Editing a minibinder against a bacterial DUF3024 protein

Our target was a bacterial DUF3024 domain-containing protein, possibly one domain of a longer chain: MAFSEFEQKRYEKIVGSYIETRRPEPRIRDKLDISYRISGQSIEVFEVRPNWRDSSIIHEHPIAKATYVRTKNNWKIYWMRADLKWHGYEPDSTVKTLEQFIGVIDTDEFGCFWG

The starting binder was a helical miniprotein of 73 residues: MSKEEVRKLFEERIKEFPEDLRELVKKAFQRILRNASSFEEQYFYLEIYTVEDVLELLREWPRKRFEEWEKRQ

Modelled complex:
């Protein structure tokens, strides 16, 4: 079930503001950028890079995901591992708010998101 | 392109920075290389970032530790 229009606009403001603070300087963005996507009940954060042989091809590399669980009114946090699958983020597997998700990935206590 | 060639370039690139910044720079390069699918791709990524690019990336990650280093300079 997708987010309502109100929910989507609210979450875009929260995550979009954070992503803007983490984006590299404009002159670096053609080599490395970051972005996010809201899809279904999830918000994904990812890196953006051109294909190294063909810069017209753009790759998105997943970093973090938060999935809203309506029955529990909380967010489950995931990270992307080397097996290219989403895994629950065991240090903080759930948080109450999207702002708390932002805090978890920004702190990045174990280097799982930003390295 | 071989694993050894990439390792040598990685070590050379890290040495372009002050010694007390090198652990942060290593982390930044490890992040840059994380999703590369081949040694040739890794080598390319190690080549395309200028010293100034890396310093700006350190201001974005890990920014708190980099800011602490800047204050000591």

The site we will look at spans the target's stretch from T21 to I34, strand residues such as E47, R49, H61 and L84, the loop residue W52, and the tail from F113 to G115. It mixes charged side chains with hydrophobic ones. All structures and binding effects here were computed, and would need experiments to confirm them.

Each variant was made from, and compared with, the best design so far, which I will call the reference. Edits always name binder residues. The first reference was the starting design, which could not be placed reliably on the target.

1. We began with F44L, trading an aromatic ring in the binder's third helix for a smaller aliphatic side chain. F44 had no contacts we could trust. The variant was computed to bind less favorably than the reference. It also lacked a reliable pose, so contacts could not explain the drop.

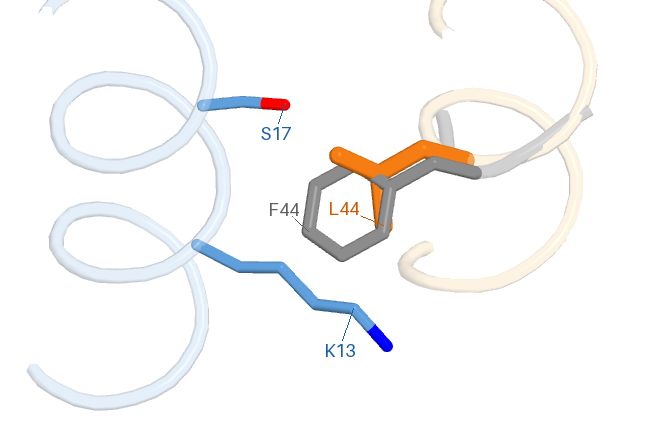
F44L near target K13 and S17, with the old side chain in gray, the new one in orange and target residues in blue. Dashes in these pictures mark polar contacts in a single prediction; only those that persist from model to model count as bonds in the text.

2. R34T replaced a long, positive side chain in helix 2, with no established partner, by a short polar one. In the predictions, it appeared to compromise binding. The placement stayed uncertain. Threonine suits helices less well than arginine, which was one possible cost.

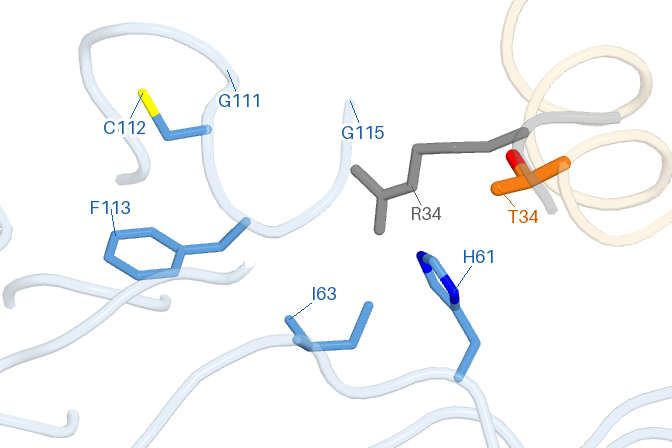
R34T with target H61, I63, F113 and G115.

3. Next came N35D, in a loop, together with D53H, in helix 4, adding a negative charge in one place and removing one in another. Neither original residue had a known contact. In the modelled complex, this variant was expected to bind less favorably than the reference. No dependable pose emerged, and the two effects could not be separated.

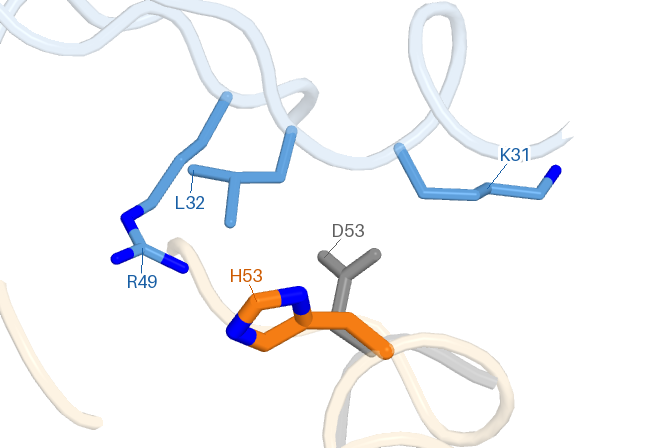
D53H with target K31, L32 and R49.

4. L57I moved the branch point of a helix 4 side chain whose partners were still undefined. My reading of the predictions was that it left binding about unchanged. With neither design securely placed, the tie said little about this position, and we kept leucine.

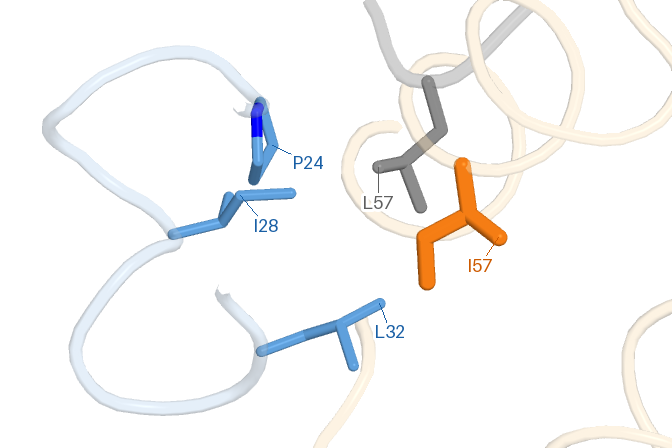
L57I with target P24, I28 and L32.

5. E52P exchanged a helix 4 glutamate, also without assigned contacts, for proline. Its predicted binding placed it below the reference. The pose remained unresolved, though losing the charge or restricting the backbone could each have mattered.

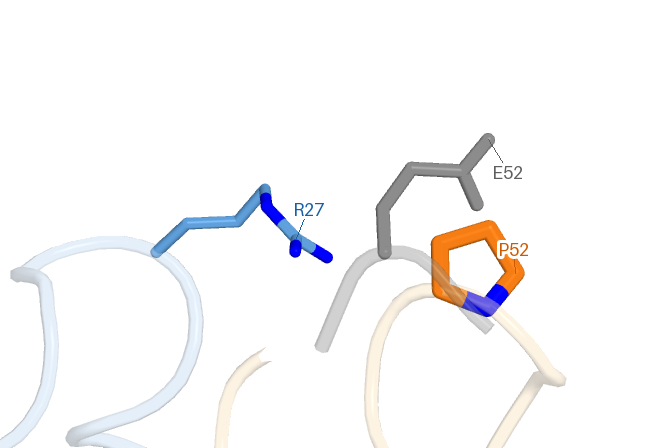
E52P beside target R27.

6. E41D shortened an acidic side chain in helix 3 by one carbon. What E41 touched was unknown. The binder carrying it was computed to bind less well than the reference. Again there was no interface to inspect, but aspartate's weaker preference for helices may have contributed.

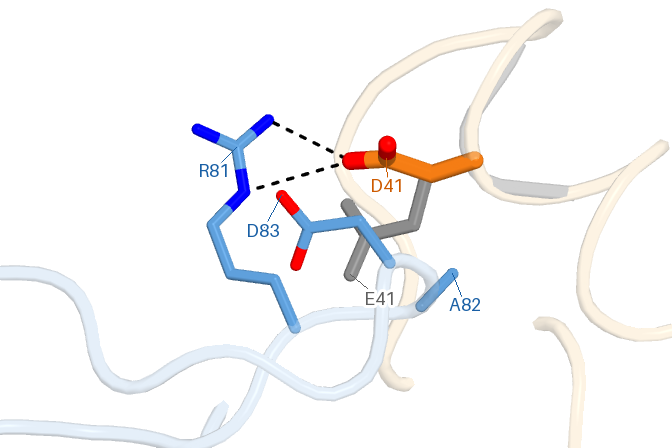
E41D with target R81, A82 and D83.

7. This variant combined T50S, in the loop before helix 4, with D53H. Neither original residue could be matched to a target partner. The pair appeared to weaken predicted binding, and the pose was still unclear. Both variants containing D53H had now fallen short, but it was never tested alone.

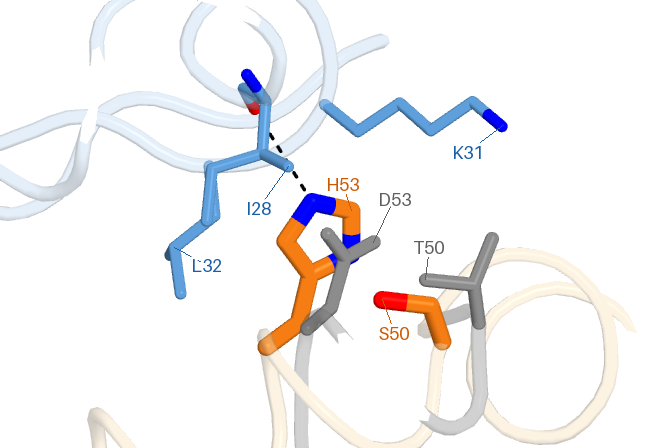
D53H and T50S with target I28, K31 and L32.

8. E41L and I48P both fell in helix 3, where contacts were undetermined. In simulations with the target, the variant was predicted to bind less favorably than the reference. It gave no trustworthy pose. Proline could have disturbed the helix, although the lost charge might equally have counted.

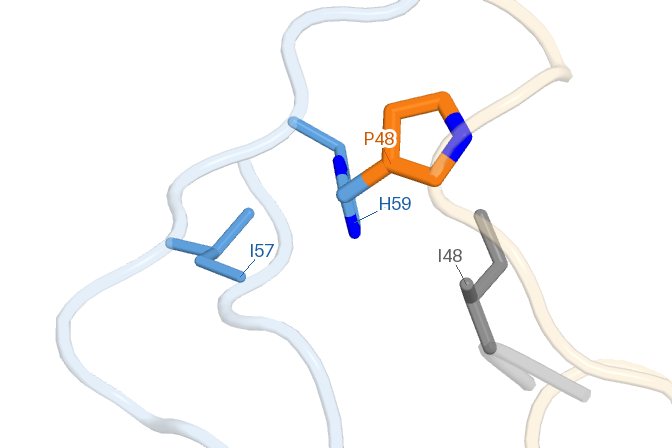
I48P with target I57 and H59.

9. N35Y put an aromatic ring in the loop after helix 2, while W61R replaced one in helix 4 with a positive charge. Neither old residue had a defined contact. The prediction was that the pair strengthened binding, and now there was a pose to read. Y35 lay against target H61 and L84 and hydrogen-bonded to the backbone of target P62, while binder R61 only grazed target D106. Tyrosine offers both a broad face and a hydroxyl, which plausibly suited that patch, but neither edit could be credited alone. Both went into the new reference.

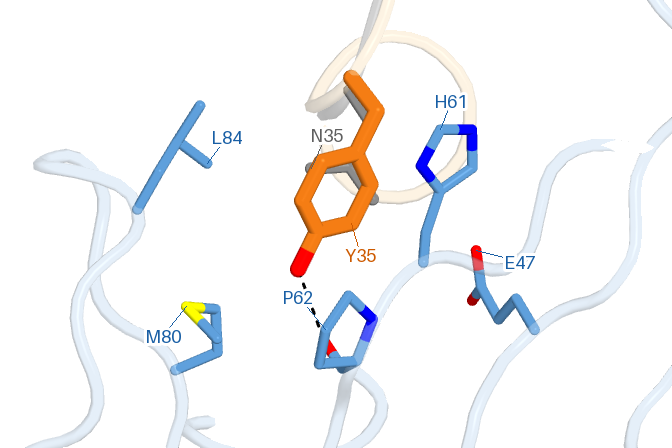
N35Y with target E47, H61, P62, M80 and L84.

10. E56L changed a helix 4 glutamate that rested against target E25 and I28, bringing two negative charges close together. Predicted binding put this variant above the reference. The leucine packed against target E25, R27 and I28. The pose shifted, and binder Y35 lost its hydrogen bond and its contact with target L84. Removing the repulsion while offering I28 a hydrophobic neighbor probably outweighed those losses. We carried E56L forward.

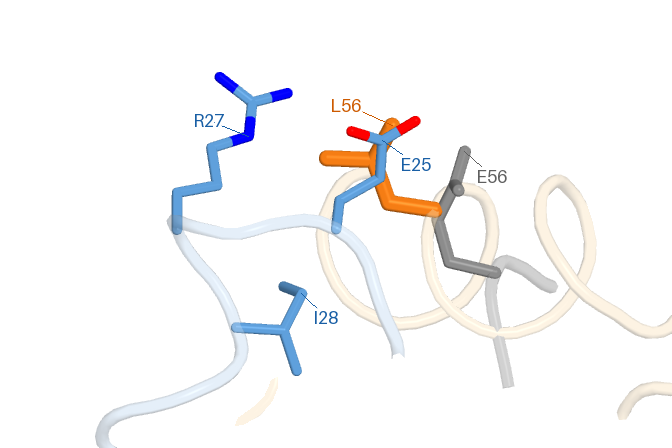
E56L with target E25, R27 and I28.

11. One helical turn along, E60F replaced a glutamate that made no consistent contact with the target. This binder was computed to bind far more favorably than the reference. F60 nestled among target P24, L32, I34 and W114, and its backbone hydrogen-bonded to target R22. The pose moved again: binder Y35 regained target L84, while binder R61 took over the salt bridge to target E47 from binder R31 and bonded to the backbone of target F113. Most likely the ring filled a hydrophobic pocket that a charged glutamate could not use. This became the reference.

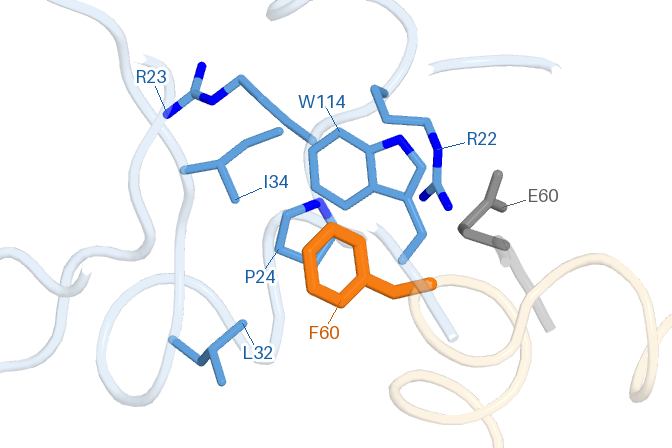
E60F with target R22, P24, L32, I34 and W114.

12. R34K kept the positive charge at a helix 2 position that only brushed target M80, R81, A82 and L84. It appeared to compromise predicted binding severely. Yet the lysine hydrogen-bonded to the backbone of target M80, binder Y35 packed against and bonded to target P62, and the backbone of binder I48 bonded to target K31. The loss was binder P62's contact with target G115. These changes did not explain so large a drop, a reminder that added hydrogen bonds need not mean a better design. We kept arginine.

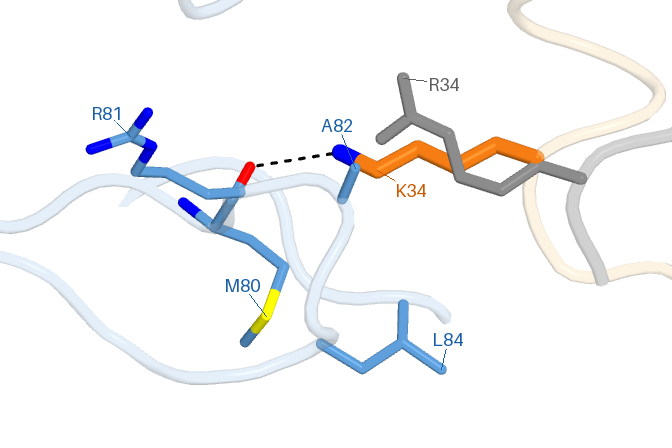
R34K with target M80, R81, A82 and L84.

13. We then returned to L57I, with the leucine now packed against target I28 and L32. In the modelled complex, the variant was expected to bind far less favorably than the reference, and could no longer be placed reliably. Isoleucine branches next to the backbone, which may have spoiled the fit or strained the helix. The same edit had probably looked neutral earlier because there was no settled interface to disrupt.

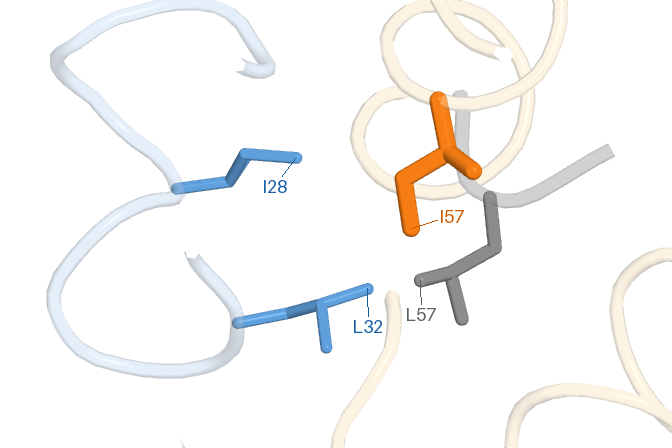
L57I with target I28 and L32.

14. R31E reversed a charge in helix 2, and L57V shortened the leucine in helix 4. R31 had lightly touched target R49 and G115, while L57 lay against target I28 and L32. The expectation from the modelling was much weaker binding, and the pose dissolved. Valine shares isoleucine's early branch, and a glutamate might have been repelled by target E47, so either edit or both could have been responsible.

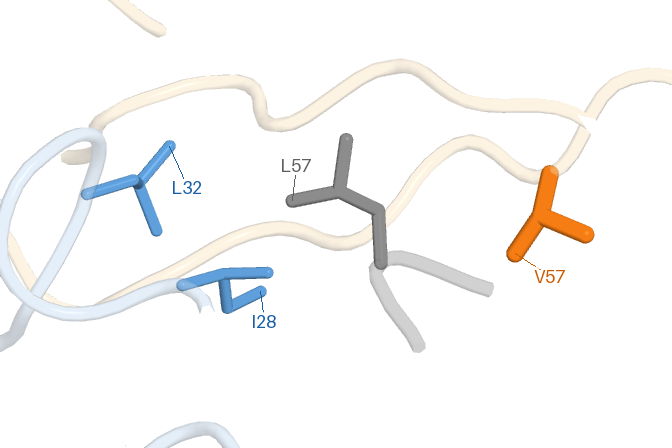
L57V with target I28 and L32.

15. I32T made a helix 2 side chain smaller and more polar. The backbone of this isoleucine had hydrogen-bonded to target R49. Predicted binding placed the variant below the reference. Threonine packed against R49 but lost that bond, and binder D53 lost its salt bridge to target R27. Since the original bond came from the backbone, isoleucine may have helped indirectly, by holding the helix in position.

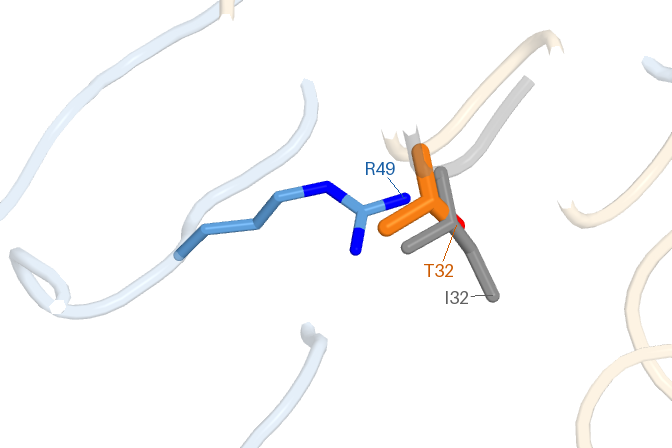
I32T beside target R49.

16. R59H and R61M removed two arginines from helix 4. R59 had no lasting target contact, whereas R61 formed a salt bridge with target E47, bonded to the backbone of target F113 and packed against target W114. The variant was computed to bind comparably to the reference. H59 just reached target R22, M61 packed against target L32, and binder P62 left target G115. Meanwhile binder R31 picked up both E47 and the F113 backbone, though close to the positive target R49. One arginine apparently covered for another. The reference stayed as it was.

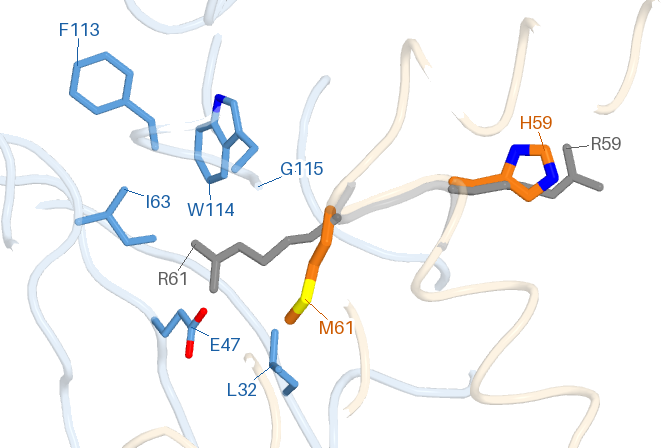
R61M and R59H with target L32, E47, F113, W114 and G115.

17. Y49T and L56V shrank two side chains. Y49, in the loop before helix 4, had leaned on target K31, and L56 on target E25, R27 and I28. In the predictions, the pair appeared to weaken binding sharply. No credible pose remained. Shorter side chains may have left gaps against this target helix, but the cost could not be divided between them.

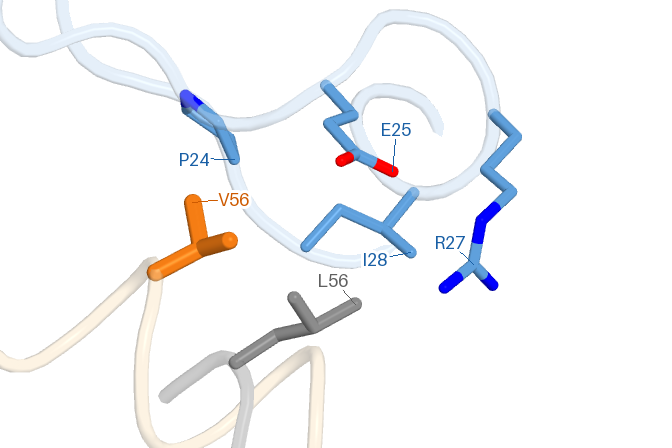
L56V with target P24, E25, R27 and I28.

18. P62F replaced the loop proline just after helix 4, which packed against target G115. In simulations with the target, the variant was predicted to bind far more favorably than the reference. F62 touched the same glycine, but binder R31 gained a salt bridge to target E47 and hydrogen bonds to the backbones of target F113 and W114. Binder R61 gave up its F113 bond and its packing on W114, and binder L57 lost its contact with target I28. A larger ring, or a backbone freed from proline, may have let the binder settle better around the target's tail. We kept this edit.

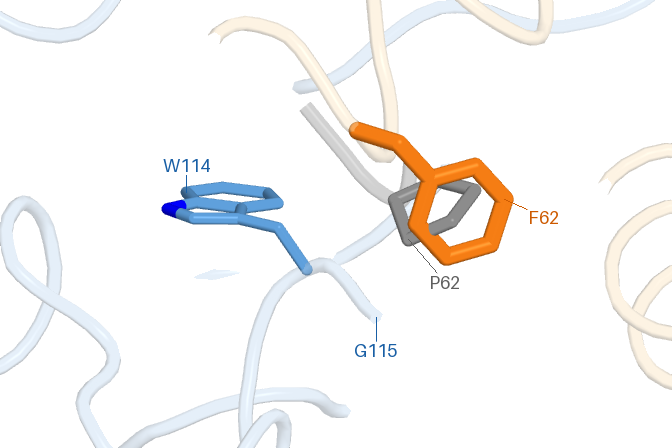
P62F with target W114 and G115.

That variant was the best overall. It carried N35Y, E56L, E60F, W61R and P62F, had a confidently modelled interface, and was predicted to bind far better than the starting design: MSKEEVRKLFEERIKEFPEDLRELVKKAFQRILRYASSFEEQYFYLEIYTVEDVLLLLRFRFRKRFEEWEKRQ

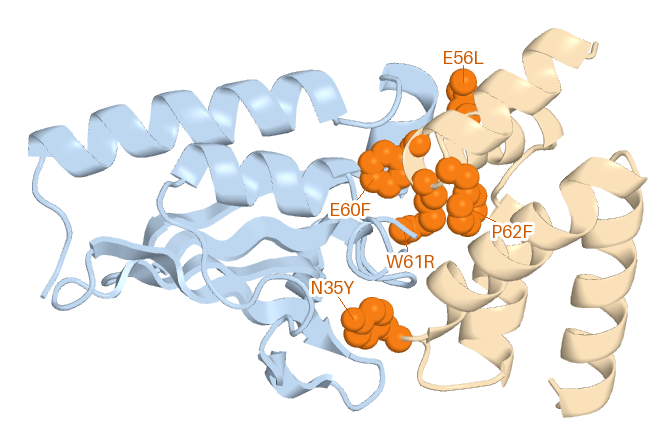
The whole final complex, with the target in pale blue, the binder in pale orange and the side chains that differ from the start as orange spheres.

So what did this target want? Above all, the predictions favored hydrophobic side chains in and just after binder helix 4: phenylalanine at 60 among target P24, L32, I34 and W114, leucine at 56 against target I28, and phenylalanine at 62 against target G115. Each was supported by a single edit.

Around these, the favored design matched the target's charges. Binder E52 and D53 paired with target R27, and D53 also with target K31. Arginines at binder 31 and 61 met target E47 and the backbone of the tail, although R61 appeared replaceable. Binder Y35 covered target H61 and L84, binder I48 and Y49 lay against target K31, and helix 3 packed against target W52. Those roles rested mainly on the modelled structure.

The predictions argued against a negative charge at binder 56, beside target E25, and against lysine or threonine at 34, threonine at 32 and, once a pose had formed, isoleucine at 57. Even conservative swaps could carry a large predicted cost at this interface.